Side-chain changes in a nanobody against an Arthrobacter DUF1918 protein

The site on this DUF1918 domain-containing protein from Arthrobacter mixes exposed leucine, isoleucine and tryptophan side chains with acidic and basic ones. A binder has to cover the nonpolar surface while leaving the nearby charges with either water or a suitable partner.

Target sequence: MSLLTATAITRIHDLGMLRRGDEIEAHRNREVHYSGYVEDTAPGLGIVWIRDVSDGRRAILHADEYAIWQISAD

Starting nanobody (VHH): EVQLVESGGGLVQAGGSLRLSCAASGFTVSSNLMGWYRQAPGKQRVVVASIDSDGYTYYPDSVKGRFTISRDNAKNTVYLQMNSLKPEDTAVYYCAKGDDADKNKSHWGQGTQVTVSS

Predicted structure:
Amino acid sequence: MSLLTATAITRIHDLGMLRRGDEIEAHRNREVHYSGYVEDTAPGLGIVWIRDVSDGRRAILHADEYAIWQISAD
Amino acid sequence: EVQLVESGGGLVQAGGSLRLSCAASGFTVSSNLMGWYRQAPGKQRVVVASIDSDGYTYYPDSVKGRFTISRDNAKNTVYLQMNSLKPEDTAVYYCAKGDDADKNKSHWGQGTQVTVSS
Repeated sequence: MSLLTATAITRIHDLGMLRRGDEIEAHRNREVHYSGYVEDTAPGLGIVWIRDVSDGRRAILHADEYAIWQISAD
Repeated sequence: EVQLVESGGGLVQAGGSLRLSCAASGFTVSSNLMGWYRQAPGKQRVVVASIDSDGYTYYPDSVKGRFTISRDNAKNTVYLQMNSLKPEDTAVYYCAKGDDADKNKSHWGQGTQVTVSS
């Protein structure tokens, strides 16, 4: 564990590695645009569904548009 | 067994409209994740619209407000209504379906060419 980070984050290129309940961030232009918990995935189409923590709404995210990072808690 | 056949592409002037159709067989479009993707020459294929089985839709910012995905369940067909077309929208447009058994797989049509002239 790095002393420079309190939470580990992992770049996800294969959405098939995500499971329901995983916490993710969606980044674009080096900014966090979405943060939430995975509800489902369709990796063959580049899709992940999340429950957005900011407003509690379901969102469809495409890996074409966002860099998907998984947030690990110790 | 799964087949997707796109139609409705063509040449259109900037500012014009087109409606693409994706006739599906071997499954029911309303029960499935469906999407429209496009590929311009020399570029990667990217999403322009998707609709899931619950009816939630997604559009990238580049087409939001101009493109609309919809379904006609009686015809088992997915549509892409494209308005206010720009030369940047020139591409081959593909209809796609997620796989029922393996989420890592997908099904694609042959594509239909859309060319937007200035």

All structures and effects described here are computational predictions assessed at the interface, not measurements. Numbering is sequential along each chain and follows no antibody scheme, and residues belong to the nanobody unless marked as the target's. Each candidate is made from and compared with the best design so far, called the incumbent.

The first candidate, A96I at the base of CDR3, is predicted to be strongly deleterious. A96 only grazes target L45, and the variant cannot be placed reliably on the target. The larger, branched side chain may not fit here, but there are no dependable new contacts to confirm this.

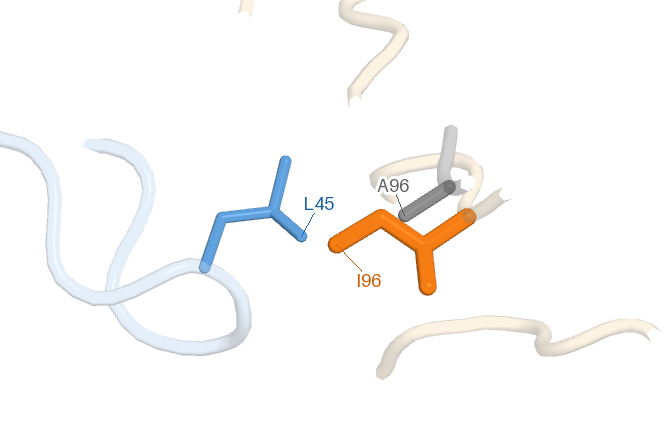
A96I beside target L45, with the old side chain in gray, the new one in orange and the target in blue. These views use one predicted model apiece and draw its polar contacts as dashes; a bond that most other predictions lack is treated as absent in the text.

Y58F in CDR2 is predicted to be beneficial and is carried forward. The tyrosine lies against target I60, H62 and E65, and phenylalanine keeps these contacts while adding target L61 and Y66. Without a hydroxyl to accommodate, the ring may settle more fully into this patch. Nearby, P60 loses contact with target E65, while D61 gains a backbone hydrogen bond to that glutamate at the price of bringing two negative charges close.

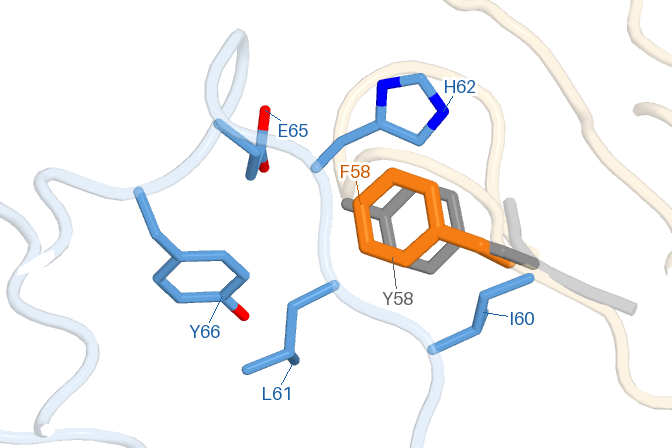
Y58F with target I60, L61, H62, E65 and Y66.

With L33I in CDR1, the modelled interaction gets much stronger, and this candidate becomes the incumbent. Both isomers touch the hydrophobic cluster of target L45, I47 and W49, so their own contacts do not explain the size of the gain. D52 and Y56 now reach target I60, which suggests that branching nearer the backbone lets the neighboring CDR2 seat better.

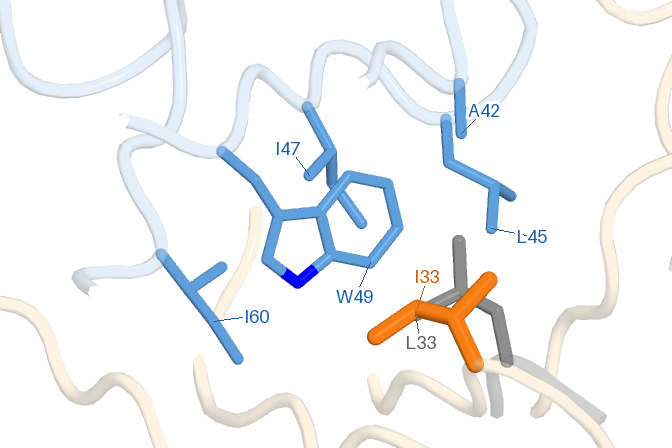
L33I with target A42, L45, I47, W49 and I60.

Combining S50T in CDR2 with G98V and N104F in CDR3 is expected to reduce affinity sharply. In the incumbent, S50 hydrogen-bonds to target H62, while G98 and N104 only brush the target. The variant has no trustworthy modelled placement, and the loss cannot be assigned to any one change.

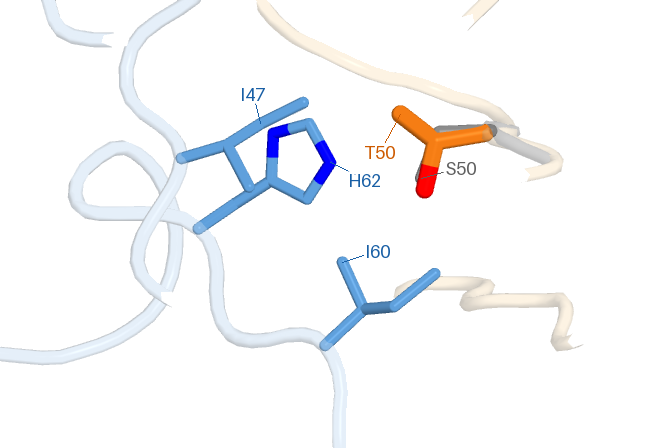
S50T laid onto the earlier design's pose, with target I47, I60 and H62.

G98K in CDR3 is predicted to be neutral and is not kept. Glycine grazes target L45, whereas lysine reaches target A42, and K103 and N104 gain contact with target P43. There is evidently room for a long side chain, though the cost of ordering it may cancel the added contact.

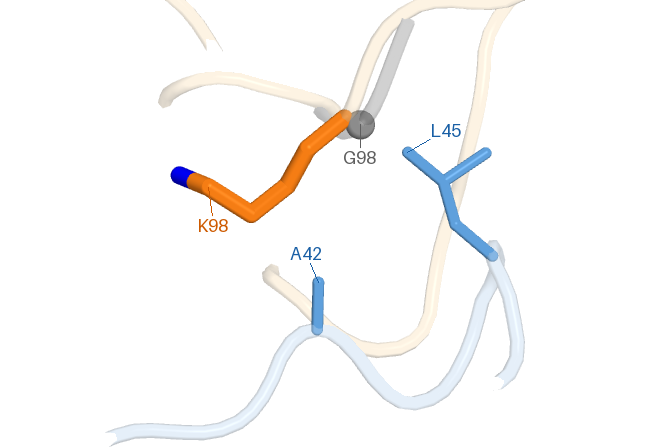
G98K with target A42 and L45.

D54N in CDR2 leaves the modelled interaction about the same, so D54 stays. Aspartate and asparagine both make only marginal contact with target R58, suggesting that the charge at position 54 contributes little in this design.

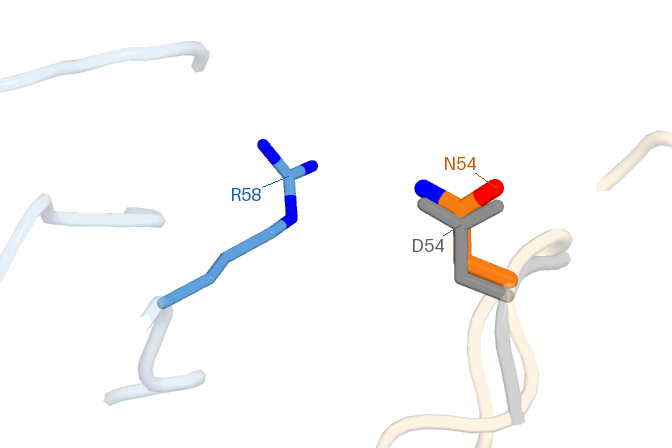
D54N with target R58.

K103Y in CDR3 is predicted to be strongly deleterious. Lysine forms a salt bridge with target D40, and its backbone hydrogen-bonds to that of target G44. Tyrosine loses both, instead hydrogen-bonding to target D40 and resting against target A42 and P43. These replacements apparently hold the loop less well.

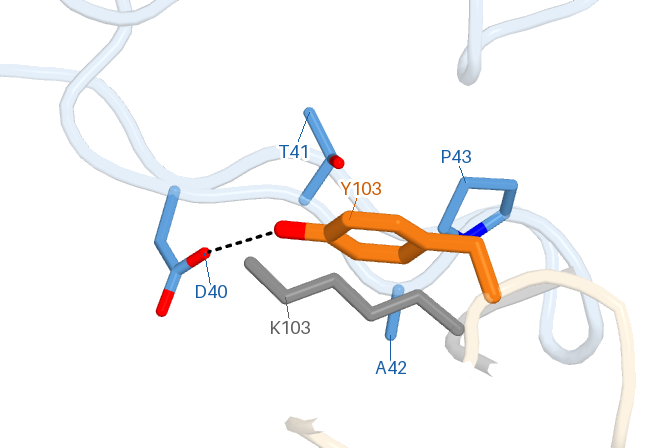
K103Y with target D40, T41, A42 and P43.

With K103S at the same position, the modelled interaction gets weaker, and lysine remains. Serine makes no lasting contact, giving up both the salt bridge and the backbone bond, and S106 also loses its hydrogen bond to the backbone of target G44. This points to a looser fit of CDR3 along the target loop.

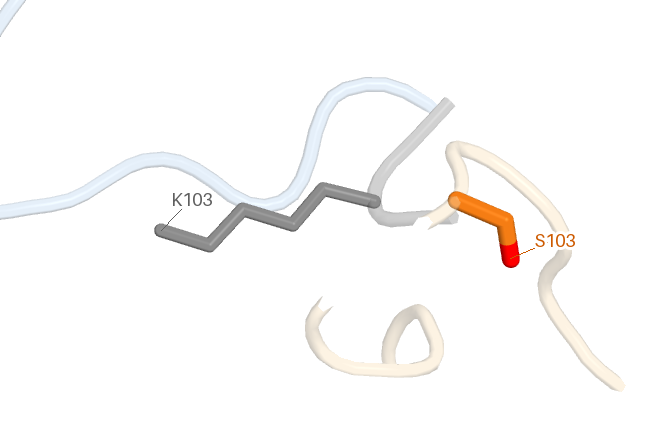
K103S, with the old binder laid onto the new pose and no target residue close enough to draw.

Together, Y56V in CDR2 and N104Y and S106A in CDR3 are expected to enhance affinity, and all three enter the incumbent. V56 keeps the contact with target I60 but gives up target R58. Where asparagine only skimmed the surface, Y104 lies against target D14, G16 and P43 and hydrogen-bonds to the aspartate, a plausible use of both ring and hydroxyl. A106 trades serine's hydrogen bond to target G44 for nonpolar contact with target L45. This candidate alone does not separate their contributions.

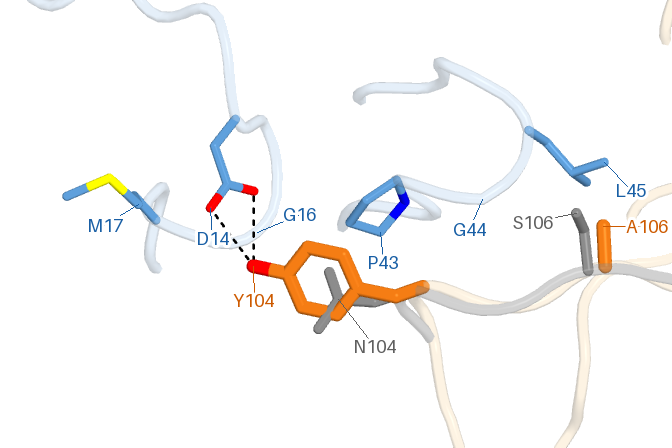
N104Y and S106A with target D14, G16, M17, P43, G44 and L45.

I33V in CDR1 is predicted to be neutral, and isoleucine is retained. Valine still meets target I47 and W49 but falls short of target L45. Since both do well where leucine did less well, branching at the beta carbon may matter more than length.

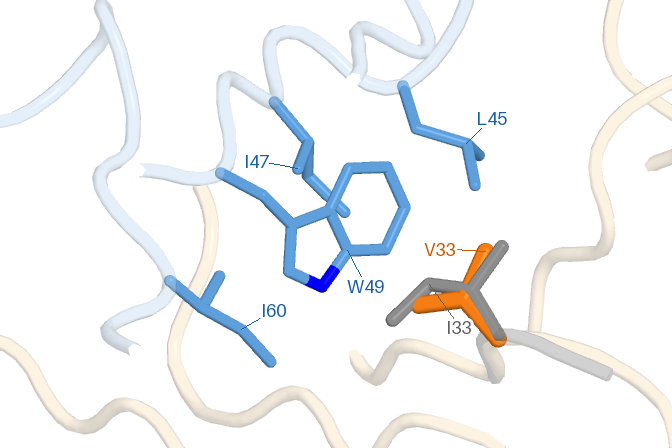
I33V with target L45, I47, W49 and I60.

The charge reversal K103D in CDR3 is expected to leave affinity about unchanged and is not adopted. The salt bridge to target D40 disappears, but aspartate preserves the contact with target P43 and the backbone bond to target G44. Tyrosine and serine both lost that bond, so it may matter more than the charge. Those candidates lacked Y104, however, which could now be helping to hold the loop.

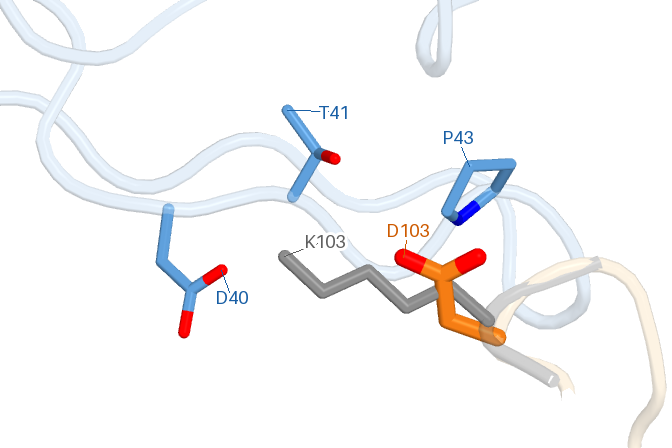
K103D with target D40, T41 and P43.

I51L in CDR2 is predicted to be neutral, and the incumbent stands. Neither side chain has a persistent contact with the target, and the small rearrangements of P60 and D61 around target E65 appear to have no net effect.

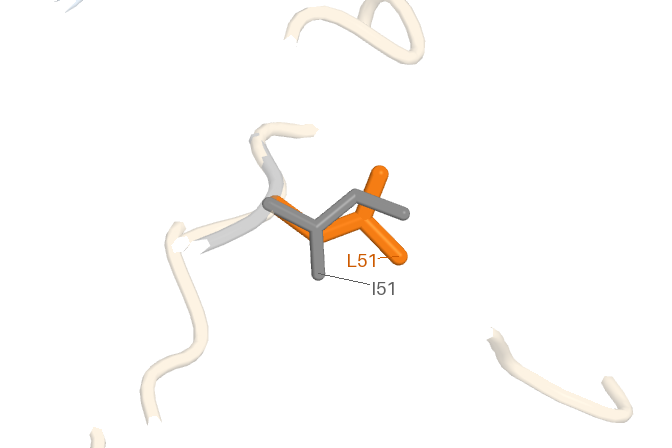
I51L, with no target residue near enough to draw.

Y104V in CDR3 makes the modelled interaction weaker. Valine only grazes target P43 and G44, losing tyrosine's hydrogen bond to target D14 and its contact with target G16. K103 also loses contact with target P43. This single change supports a contribution from Y104 itself, probably through its reach and its hydroxyl.

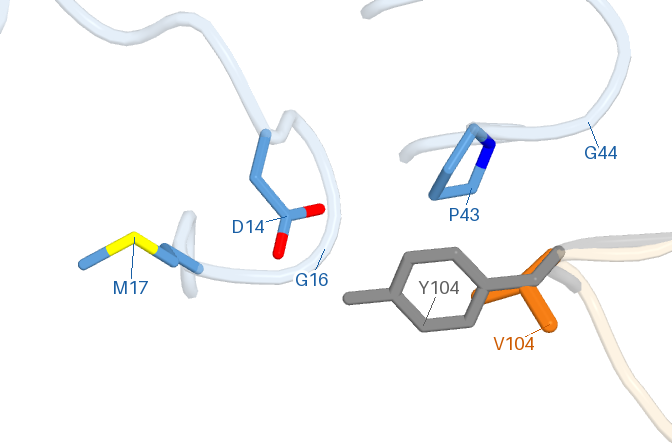
Y104V with target D14, G16, M17, P43 and G44.

A candidate carrying D52H in CDR2 with Y104D and K105F in CDR3 is predicted to be strongly deleterious. H52 keeps the hydrogen bond to target W49 and the contact with target I60, but lacks the salt bridge that D52 makes with target R58. D104 puts a negative charge beside target D14, where tyrosine had a hydrogen bond. Position 105 remains at the fringe of target G44. Either electrostatic change could contribute to the loss.

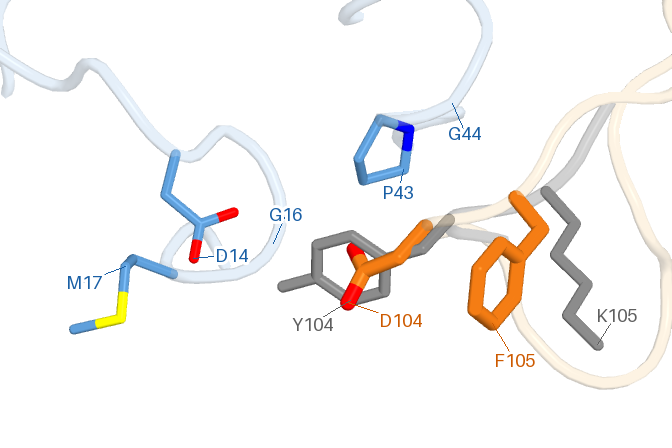
Y104D and K105F with target D14, G16, M17, P43 and G44.

I51V and D52S in CDR2, together with K97N in CDR3, are expected to reduce affinity greatly. S52 still touches target W49 but loses the hydrogen bond to it, the contact with target I60 and the salt bridge with target R58. V51 and N97 have only glancing contacts. The loss of D52 is the most visible explanation, although no candidate tests it alone.

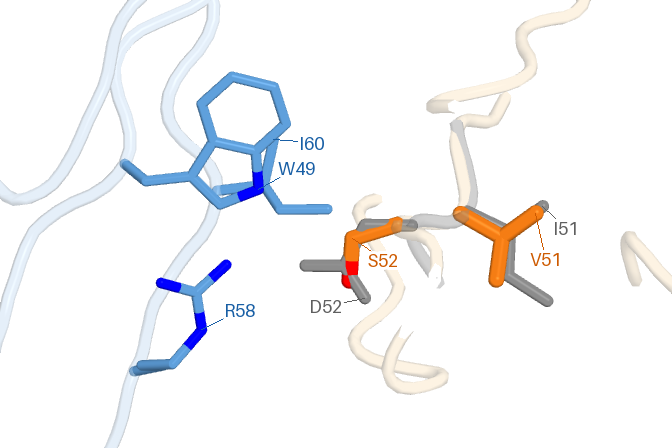
D52S and I51V with target W49, R58 and I60.

With S50I in CDR2, the modelled interaction is essentially unchanged, and serine stays. Isoleucine exchanges the hydrogen bond to target H62 for packing against target I47, I60 and H62, while framework Y37 picks up a hydrogen bond to that histidine. I33 loses contact with target I47, and the gains and losses seem to balance.

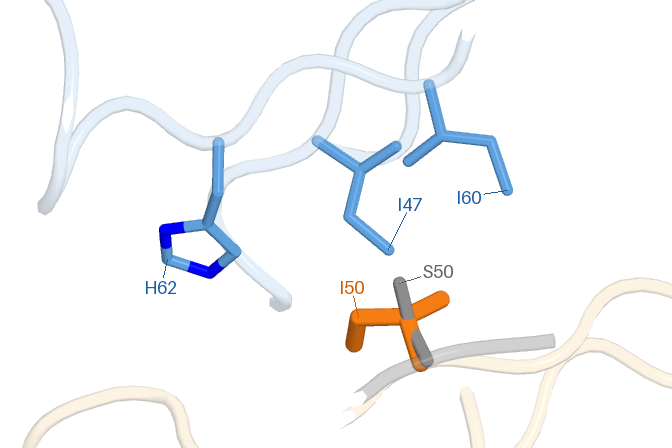
S50I with target I47, I60 and H62.

F58I in CDR2 is predicted to be strongly deleterious. Isoleucine retains target I60 and H62 but no longer reaches target E65 and Y66. The salt bridge from D52 to target R58 and the contact from I33 to target L45 also go, suggesting that the flat ring helps position the wider interface.

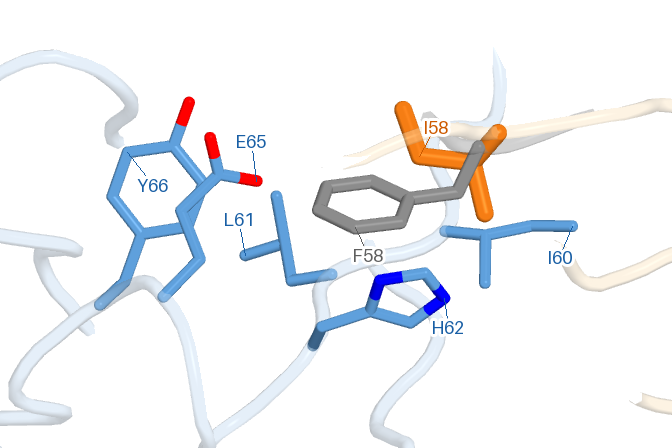
F58I with target I60, L61, H62, E65 and Y66.

F58H at the same position is expected to reduce affinity. Histidine stays against target I60 and H62 and adds hydrogen bonds to target E65 and the backbone of target I60, but loses target Y66. The new bonds may not repay the cost of taking a smaller, polar ring out of water.

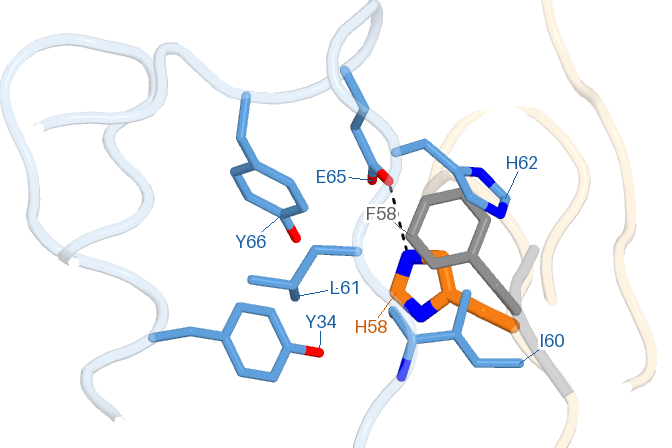
F58H with target Y34, I60, L61, H62, E65 and Y66.

With V56Y and F58Y in CDR2 plus G98S in CDR3, the modelled interaction gets much weaker. Y56 regains target R58, Y58 touches the same residues as phenylalanine, and S98 rests against target L45. In the framework, Y37 loses contact with target H62, V46 with target D64, and D61 its backbone bond to target E65. The result fits the earlier preference for phenylalanine, but the contacts at the changed positions do not explain it, and none of the three can be singled out.

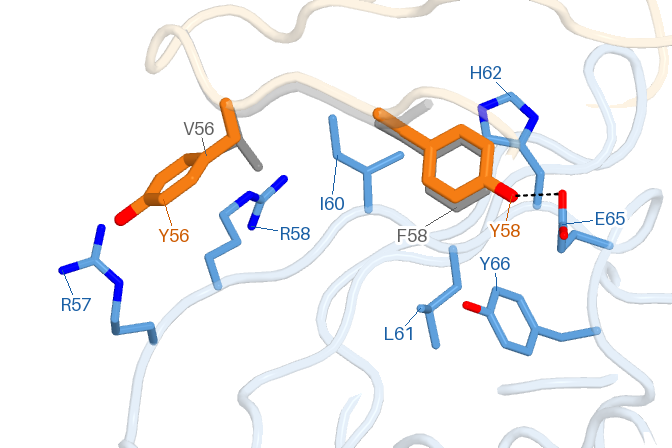
F58Y and V56Y with target R57, R58, I60, L61, H62, E65 and Y66.

The best design overall carries L33I, Y56V, Y58F, N104Y and S106A. Its interface is modelled with confidence, and its predicted interaction is much stronger than that of the starting nanobody.

Final sequence: EVQLVESGGGLVQAGGSLRLSCAASGFTVSSNIMGWYRQAPGKQRVVVASIDSDGVTFYPDSVKGRFTISRDNAKNTVYLQMNSLKPEDTAVYYCAKGDDADKYKAHWGQGTQVTVSS

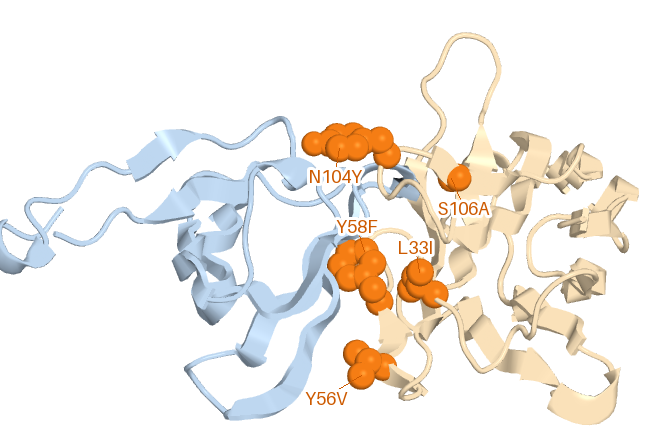
The whole final complex, with the target in pale blue, the binder in pale orange and the side chains that differ from the start as orange spheres.

Against this target, the predictions favor a beta-branched hydrophobic residue, isoleucine or valine, at position 33 over target I47 and W49, and phenylalanine at 58 against target I60, H62, E65 and Y66. They favor tyrosine at 104 to span target D14 and P43, and a residue at 103 that preserves the backbone bond to target G44, with no need for positive charge in the final design. Aspartate at 52, partnered with target W49 and R58, also appears favored, though that evidence comes from combined changes. Y37, A106 and W108 surround target L45, and V46 and V47 meet target D64, but none of these is tested alone.

Positions 50, 51, 54 and 98 tolerate the single changes tried without predicted gain. The predictions disfavor isoleucine at 96, an aliphatic side chain or more polar ring at 58, a short side chain at 104 (probably also an acidic one), and changes that cost CDR3 its backbone bond to the target.